A lysine on a helical face of the target, a phage transcriptional regulator of the ArpU family from Sporomusaceae, sits at the centre of the site, where the CDR3 loop of a 124-residue nanobody gathers around it. All structures and outcomes described here are computed predictions that no measurement has verified.

Target sequence: MNREQIAKIAGEAGAKAALEAWDKKWQEQKKKQNTTRLWNTRMLLKHYTSLKEYCENAVYSRSAVDSSEKPVEILESLGECTKEEYIESIKSSTIRTITIMTHVEKMLKVYKLYCETSDKAEDERRYRVLHANYFDKLKIADICDAENIDRSTYYRDNRESSEMLSALIFGADGLSAMRQR

Starting nanobody sequence: QVQLQESGGGLEQAGDSLRLSCAASGLTLSNYIIGWFRQAPGKEREFVAYIFAALDYTYYTNSVKGRFTISRDNAKNTVYLQMNSLKPEDTAVYYCARESFGGSLRSVSGYDYWGQGTQVTVSS

In the starting design this lysine, target Lys112, forms a salt bridge with binder Glu99 and backbone hydrogen bonds with Ser100 through Gly103. Further along CDR3, Ser104 hydrogen-bonds to target Glu116, and Arg106 pairs with target Glu116 and Glu124. Aromatic residues from CDR1 and CDR2 cover the neighbouring surface: binder Tyr32 and Phe52 lie against target Lys109, and binder Tyr50 and Tyr57 against target Leu113. All substitutions are in the binder, and the starting design is the initial running best.

Trial 1 checks G102D in silico, and it looks like a large downgrade. Gly102, in CDR3, makes backbone hydrogen bonds to target Lys112 and His131, whereas the aspartate variant cannot be placed reliably. A negative charge may be unwelcome so near target Asp136.

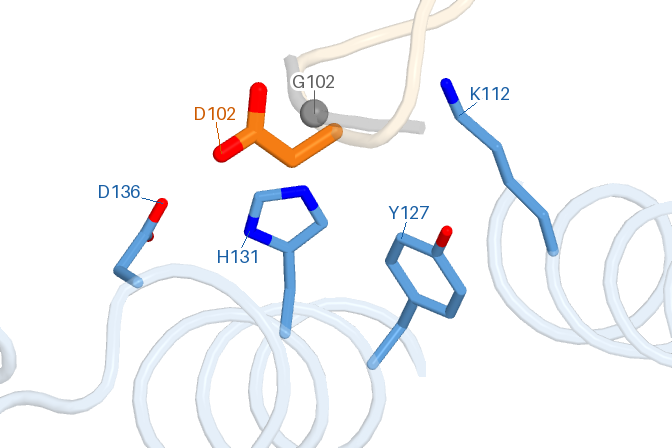
G102D laid onto the earlier pose, with the old residue in gray, the new one in orange, and target Lys112, Tyr127, His131 and Asp136 in blue. In every panel, a dashed line is a polar contact in that particular model; only those that persist from model to model count as bonds in the text.

In trial 2, L55N with L105Q is likely to be highly detrimental to binding relative to the running best. Leu55 in CDR2 touches target Ile9, and Leu105 in CDR3 rests on target Lys112, Leu113 and Glu116. With polar amides at both positions, no dependable binding mode emerges. Lost hydrophobic packing is a plausible cause, at either site or both.

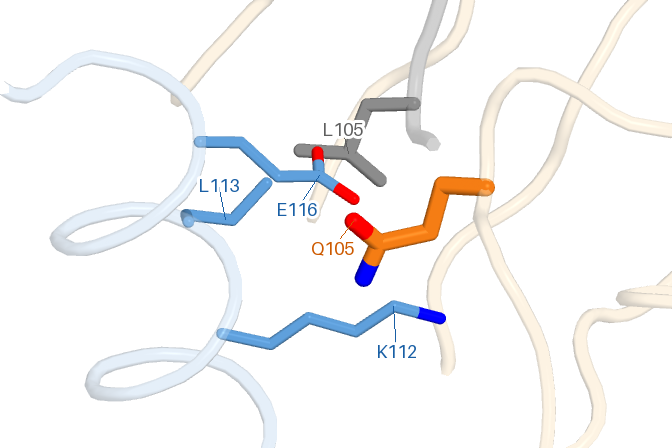
L105Q beside target Lys112, Leu113 and Glu116.

The binder with F52D and G103Y, trial 3, is predicted to be a much weaker hit than the running best. It gives up the CDR2 ring that lies on target Lys109 and adds bulk where CDR3 hydrogen-bonds to target Lys112. Its position on the target is uncertain, and either change could be responsible.

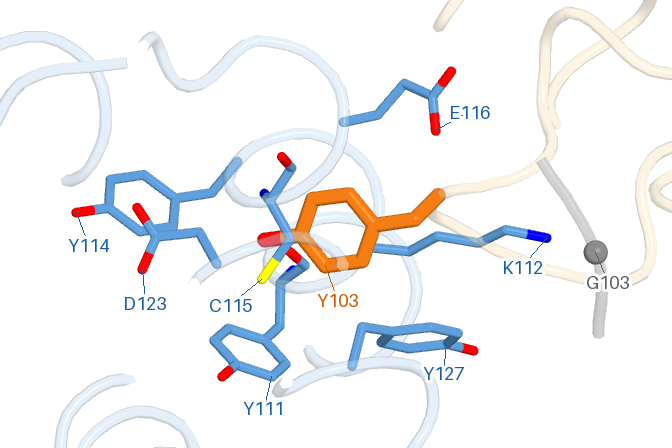
G103Y superimposed on the earlier pose, among target residues including Lys112, Glu116 and Tyr127.

Modelled in trial 4, F52L with G103Y looks like a severe downgrade. Position 52 stays hydrophobic this time, yet the complex is again poorly defined. The aspartate therefore seems an incomplete explanation for trial 3, although the tyrosine's own effect is still not isolated.

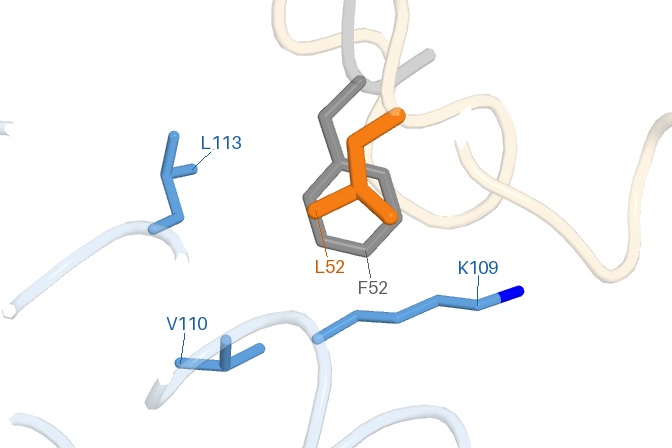
F52L with target Lys109, Val110 and Leu113.

L55P, in trial 5, is likely to harm binding greatly. The leucine that reaches target Ile9 gives way to a residue that restricts the backbone and lacks an amide hydrogen. No convincing complex results, perhaps because CDR2 changes shape as well as losing nonpolar reach.

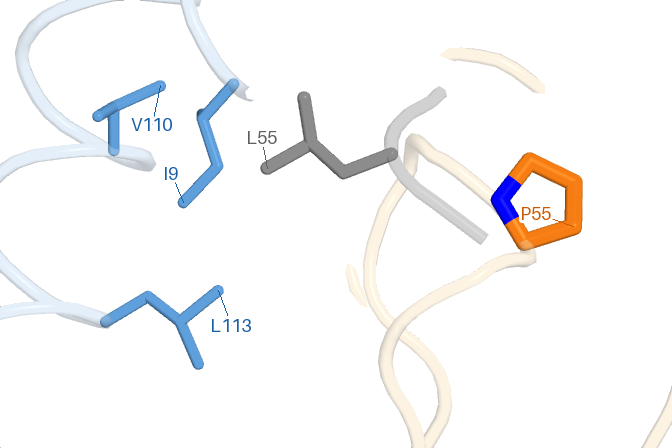
L55P laid onto the earlier pose near target Ile9, Val110 and Leu113.

With F101Y and G110A, the binder of trial 6 is a far weaker predicted hit than the running best. In CDR3, Phe101 lies against target Tyr48 and has backbone hydrogen bonds to target Lys112 and Tyr127, while Gly110 only grazes that lysine. The additions are merely a hydroxyl and a methyl group, but the variant has no reliable placement, so contacts cannot show which matters.

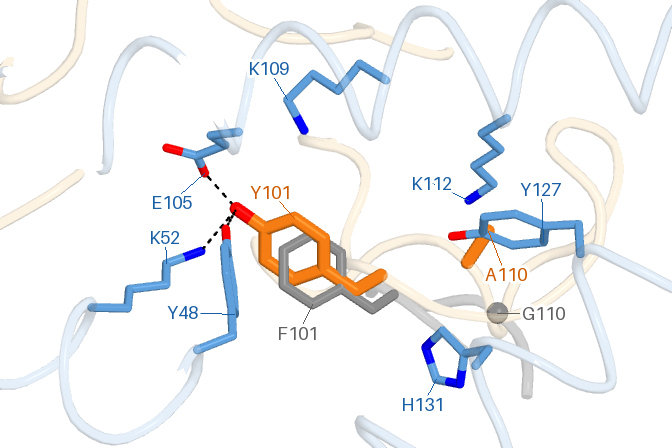
F101Y and G110A with target residues including Tyr48, Lys112 and Tyr127.

Trial 7 tests F101Y with G102R computationally, and the pair looks like a downgrade. Tyr101 leaves target Tyr48 to lie against and hydrogen-bond with target Lys109, keeping the backbone bond to Tyr127. Arg102 rests on target His131 and forms a salt bridge with Asp136. Meanwhile, binder positions 100 to 102 lose their backbone bonds to target Lys112, a loss that the new polar contacts apparently do not repay.

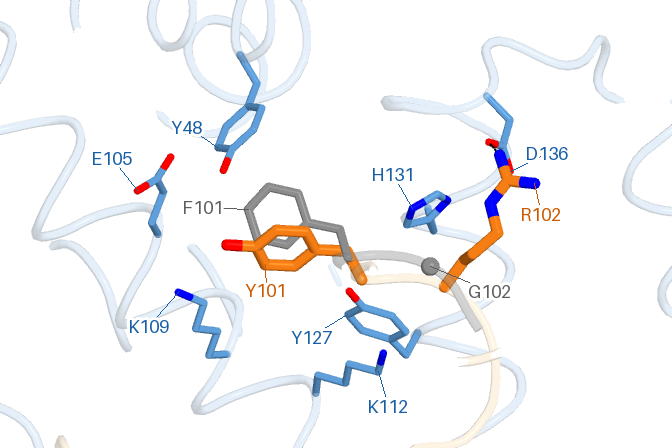
F101Y and G102R with target residues including Lys109, Lys112, His131 and Asp136.

Relative to the running best, L105P in trial 8 is expected to be very damaging to binding. Leu105 spans target Lys112, Leu113 and Glu116, and the proline variant finds no settled orientation. The compact ring probably cannot cover the same stretch of helix and may also distort CDR3.

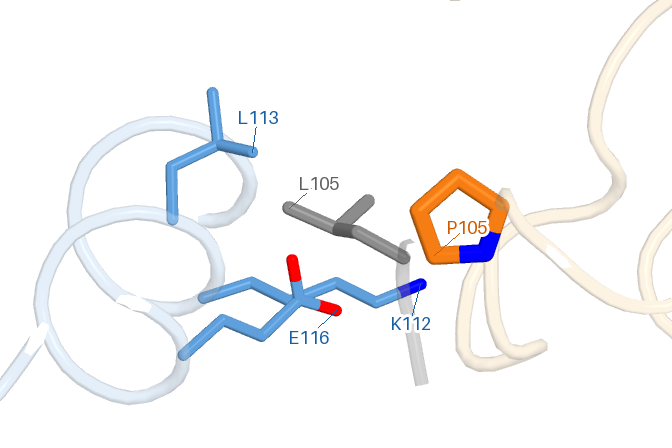
L105P next to target Lys112, Leu113 and Glu116.

The binder carrying L55E and Y57M, trial 9, is computed to be a much weaker hit. Both changes fall in CDR2, placing a charge at the contact with target Ile9 and removing the ring that covers target Leu113 and Thr117. The modelled complex is unreliable, which suggests a poorer match to this largely nonpolar surface without singling out either substitution.

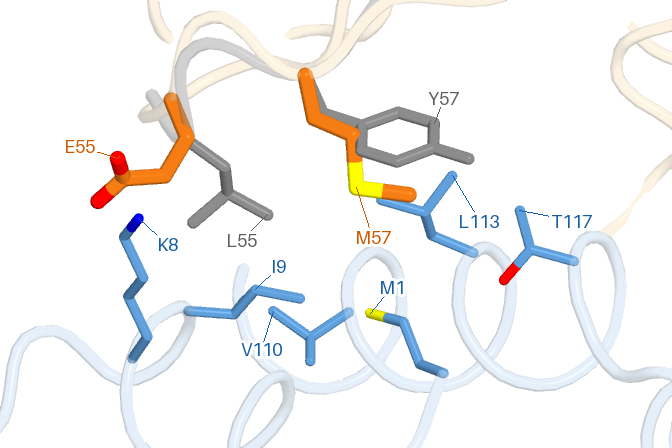
L55E and Y57M overlaid on the earlier pose, with target residues including Ile9, Leu113 and Thr117.

Checked in silico in trial 10, E99Y with L105F appears to be a major downgrade. Tyrosine cannot reproduce the salt bridge from Glu99 to target Lys112, and phenylalanine presents a broader, stiffer side chain to the helix than Leu105 does. Either might explain why no clear arrangement is found.

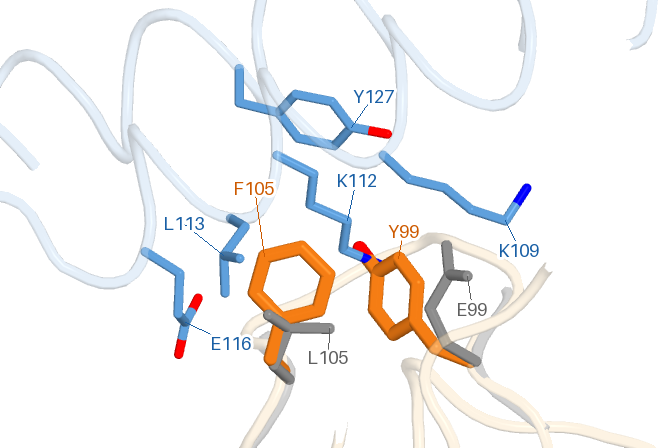
E99Y and L105F laid onto the earlier pose, with target residues including Lys109, Lys112 and Glu116.

In trial 11, L105R is likely to be strongly detrimental to binding. Arginine could in principle pair with target Glu116, which the leucine touches, but the variant yields no trustworthy complex. Position 105 seems to need a nonpolar fit against target Leu113 and the hydrocarbon portions of the charged residues around it.

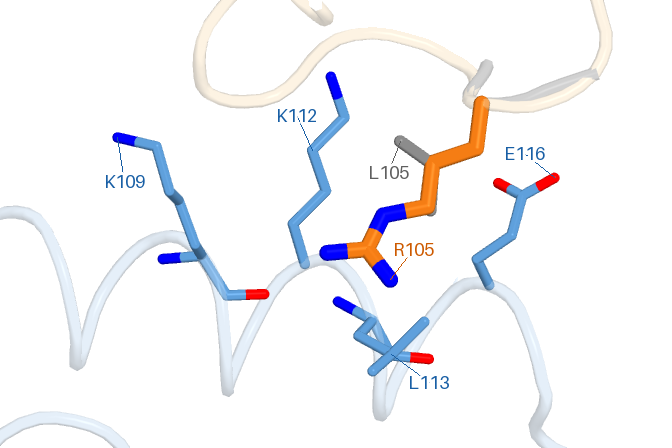
L105R superimposed on the earlier pose beside target Lys109, Lys112, Leu113 and Glu116.

A53P with A54G, in trial 12, gives a far weaker predicted hit than the running best. Neither CDR2 alanine touches the target consistently, so direct contacts do not explain the loss of a defined binding mode. A rigid proline beside a flexible glycine may reshape the loop that carries binder Phe52 and Leu55.

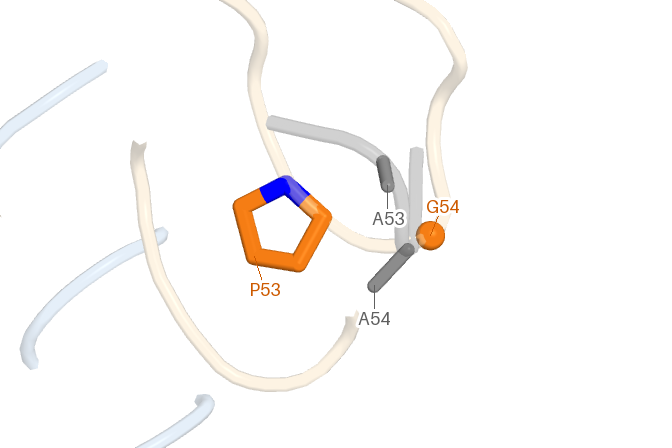
A53P and A54G laid onto the earlier pose, with no target residue close enough to be drawn.

Trial 13 models F52E with F101K, and the result looks like a steep downgrade. Charged side chains replace the rings that meet target Lys109 and Tyr48, respectively, and the binder can no longer be positioned with confidence. Any attraction between the glutamate and that lysine seems insufficient to offset the combined change.

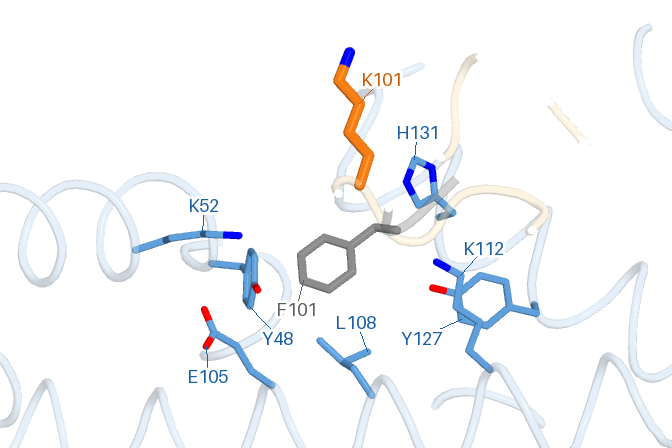
F101K among target residues including Tyr48, Leu108 and Tyr127.

F52L alone, in trial 14, is predicted to impair binding severely. Exchanging the ring on target Lys109 for a branched aliphatic group is enough to leave the complex unresolved, so trial 4 need not reflect G103Y at all. A flat aromatic face probably suits the lysine's extended chain in a way that hydrophobicity alone does not.

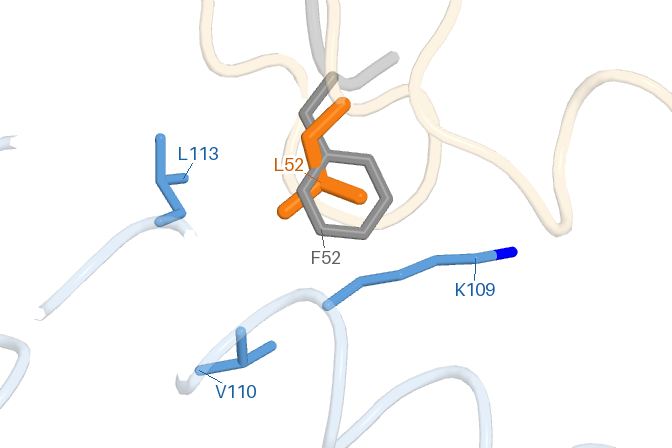
F52L near target Lys109, Val110 and Leu113.

The binder with A54I and F101L, trial 15, is predicted to be a stronger hit than the running best. In CDR2, Ile54 reaches target Lys106, where alanine had no steady contact. In CDR3, Leu101 keeps the contact with target Tyr48 and the backbone bond to Tyr127, and adds packing against Leu108 and Phe135, though its backbone bond to Lys112 is lost. Better nonpolar coverage at either position could account for the gain. Both substitutions are carried forward in the new running best.

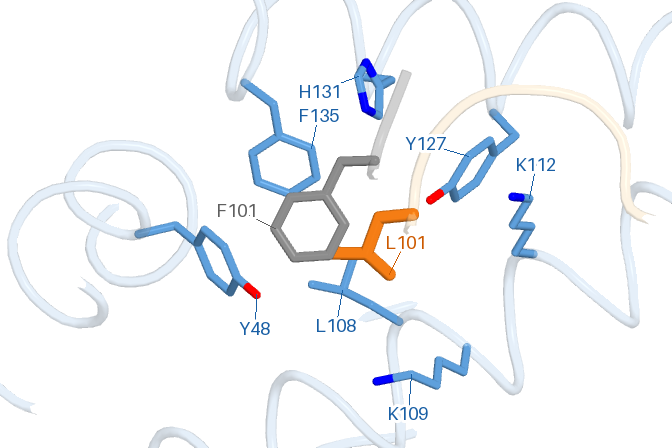
F101L with target residues including Tyr48, Leu108, Tyr127 and Phe135.

Evaluated in silico on this background, L101W in trial 16 looks like a large downgrade. Tryptophan retains target Leu108 and the bond to Tyr127, but trades Tyr48 and Phe135 for Lys109 and His131. Even a restored backbone bond to target Lys112 does not compensate, suggesting that the indole is too large to sit where leucine does.

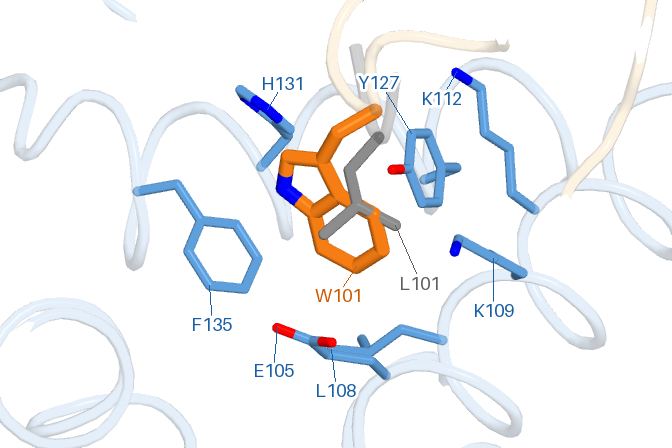
L101W with target residues including Leu108, Lys109, Lys112 and His131.

In trial 17, Y57D with S104T is likely to weaken binding greatly relative to the running best. Aspartate replaces the CDR2 ring over target Leu113 and Thr117, while threonine adds a branch to the CDR3 residue that hydrogen-bonds to target Glu116. No reliable complex emerges, and the two effects cannot be separated.

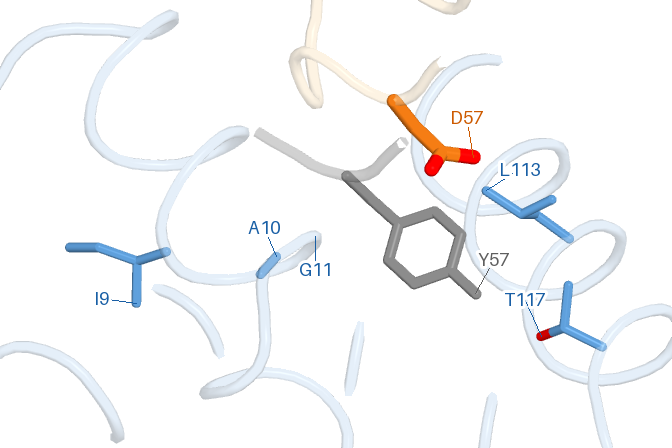
Y57D with target residues including Ile9, Leu113 and Thr117.

With E99D, the binder of trial 18 is a stronger predicted hit than the running best. Before the substitution, Glu99 in CDR3 lies against target Lys112 and forms a salt bridge with it; the shorter aspartate makes both kinds of contact with target Lys109 instead. Binder Leu101 also gains packing on Lys109, while binder Ser100 loses its backbone bond to Lys112. The same charge on a shorter side chain may let the loop settle more closely around Lys109. E99D is kept.

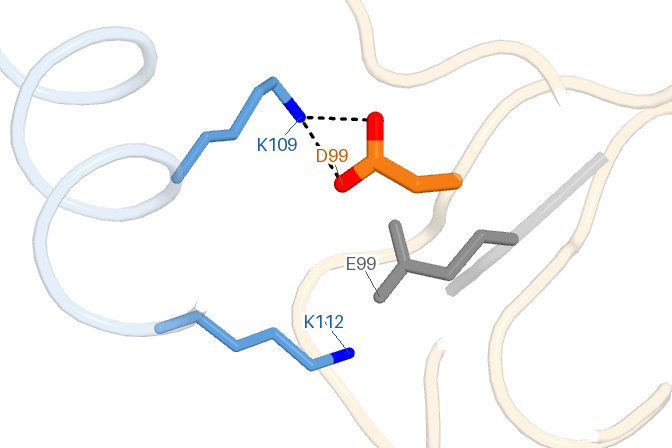
E99D with target Lys109 and Lys112.

The best design overall combines A54I, E99D and F101L. It is predicted to be far better than the starting design, with moderate confidence in its modelled interface.

Final nanobody sequence: QVQLQESGGGLEQAGDSLRLSCAASGLTLSNYIIGWFRQAPGKEREFVAYIFAILDYTYYTNSVKGRFTISRDNAKNTVYLQMNSLKPEDTAVYYCARDSLGGSLRSVSGYDYWGQGTQVTVSS

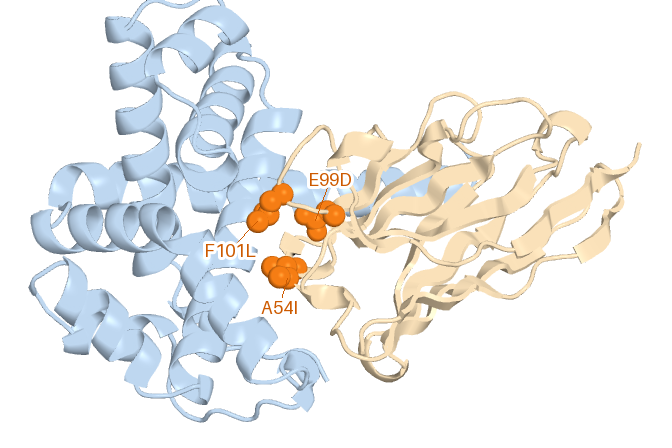
The whole final complex, with the target in pale blue, the binder in pale orange, and the side chains changed by A54I, E99D and F101L as orange spheres.

The predictions favor a binder that covers the target helix from Lys106 to Thr117 with nonpolar side chains and meets its charges with well-placed polar groups. Aromatic residues carry much of the packing: binder Tyr32 on target Lys109, Tyr50 on target Leu113, Phe52 across target Lys109, Val110 and Leu113, and Tyr57 on target Leu113 and Thr117. Branched aliphatic residues supply more, with Ile54 on target Lys106, Leu55 now on target Val110, Leu101 on target Leu108 and Lys109, and Leu105 across target Lys112, Leu113 and Glu116. The benefit of Ile54 and Leu101 over the starting residues is seen only as a pair. For polar contacts, the favored CDR3 has a short acid at 99 facing target Lys109, a backbone bond from 101 to target Tyr127, glycines at 102 and 103 bonded to target Lys112, and serine at 104 meeting target Glu116.

Single substitutions argue against leucine at binder position 52, proline at 55 or 105, tryptophan at 101, aspartate at 102 and arginine at 105. Less directly, the paired substitutions suggest avoiding polar or charged replacements for the packing residues, along with changes likely to reshape the CDR2 backbone.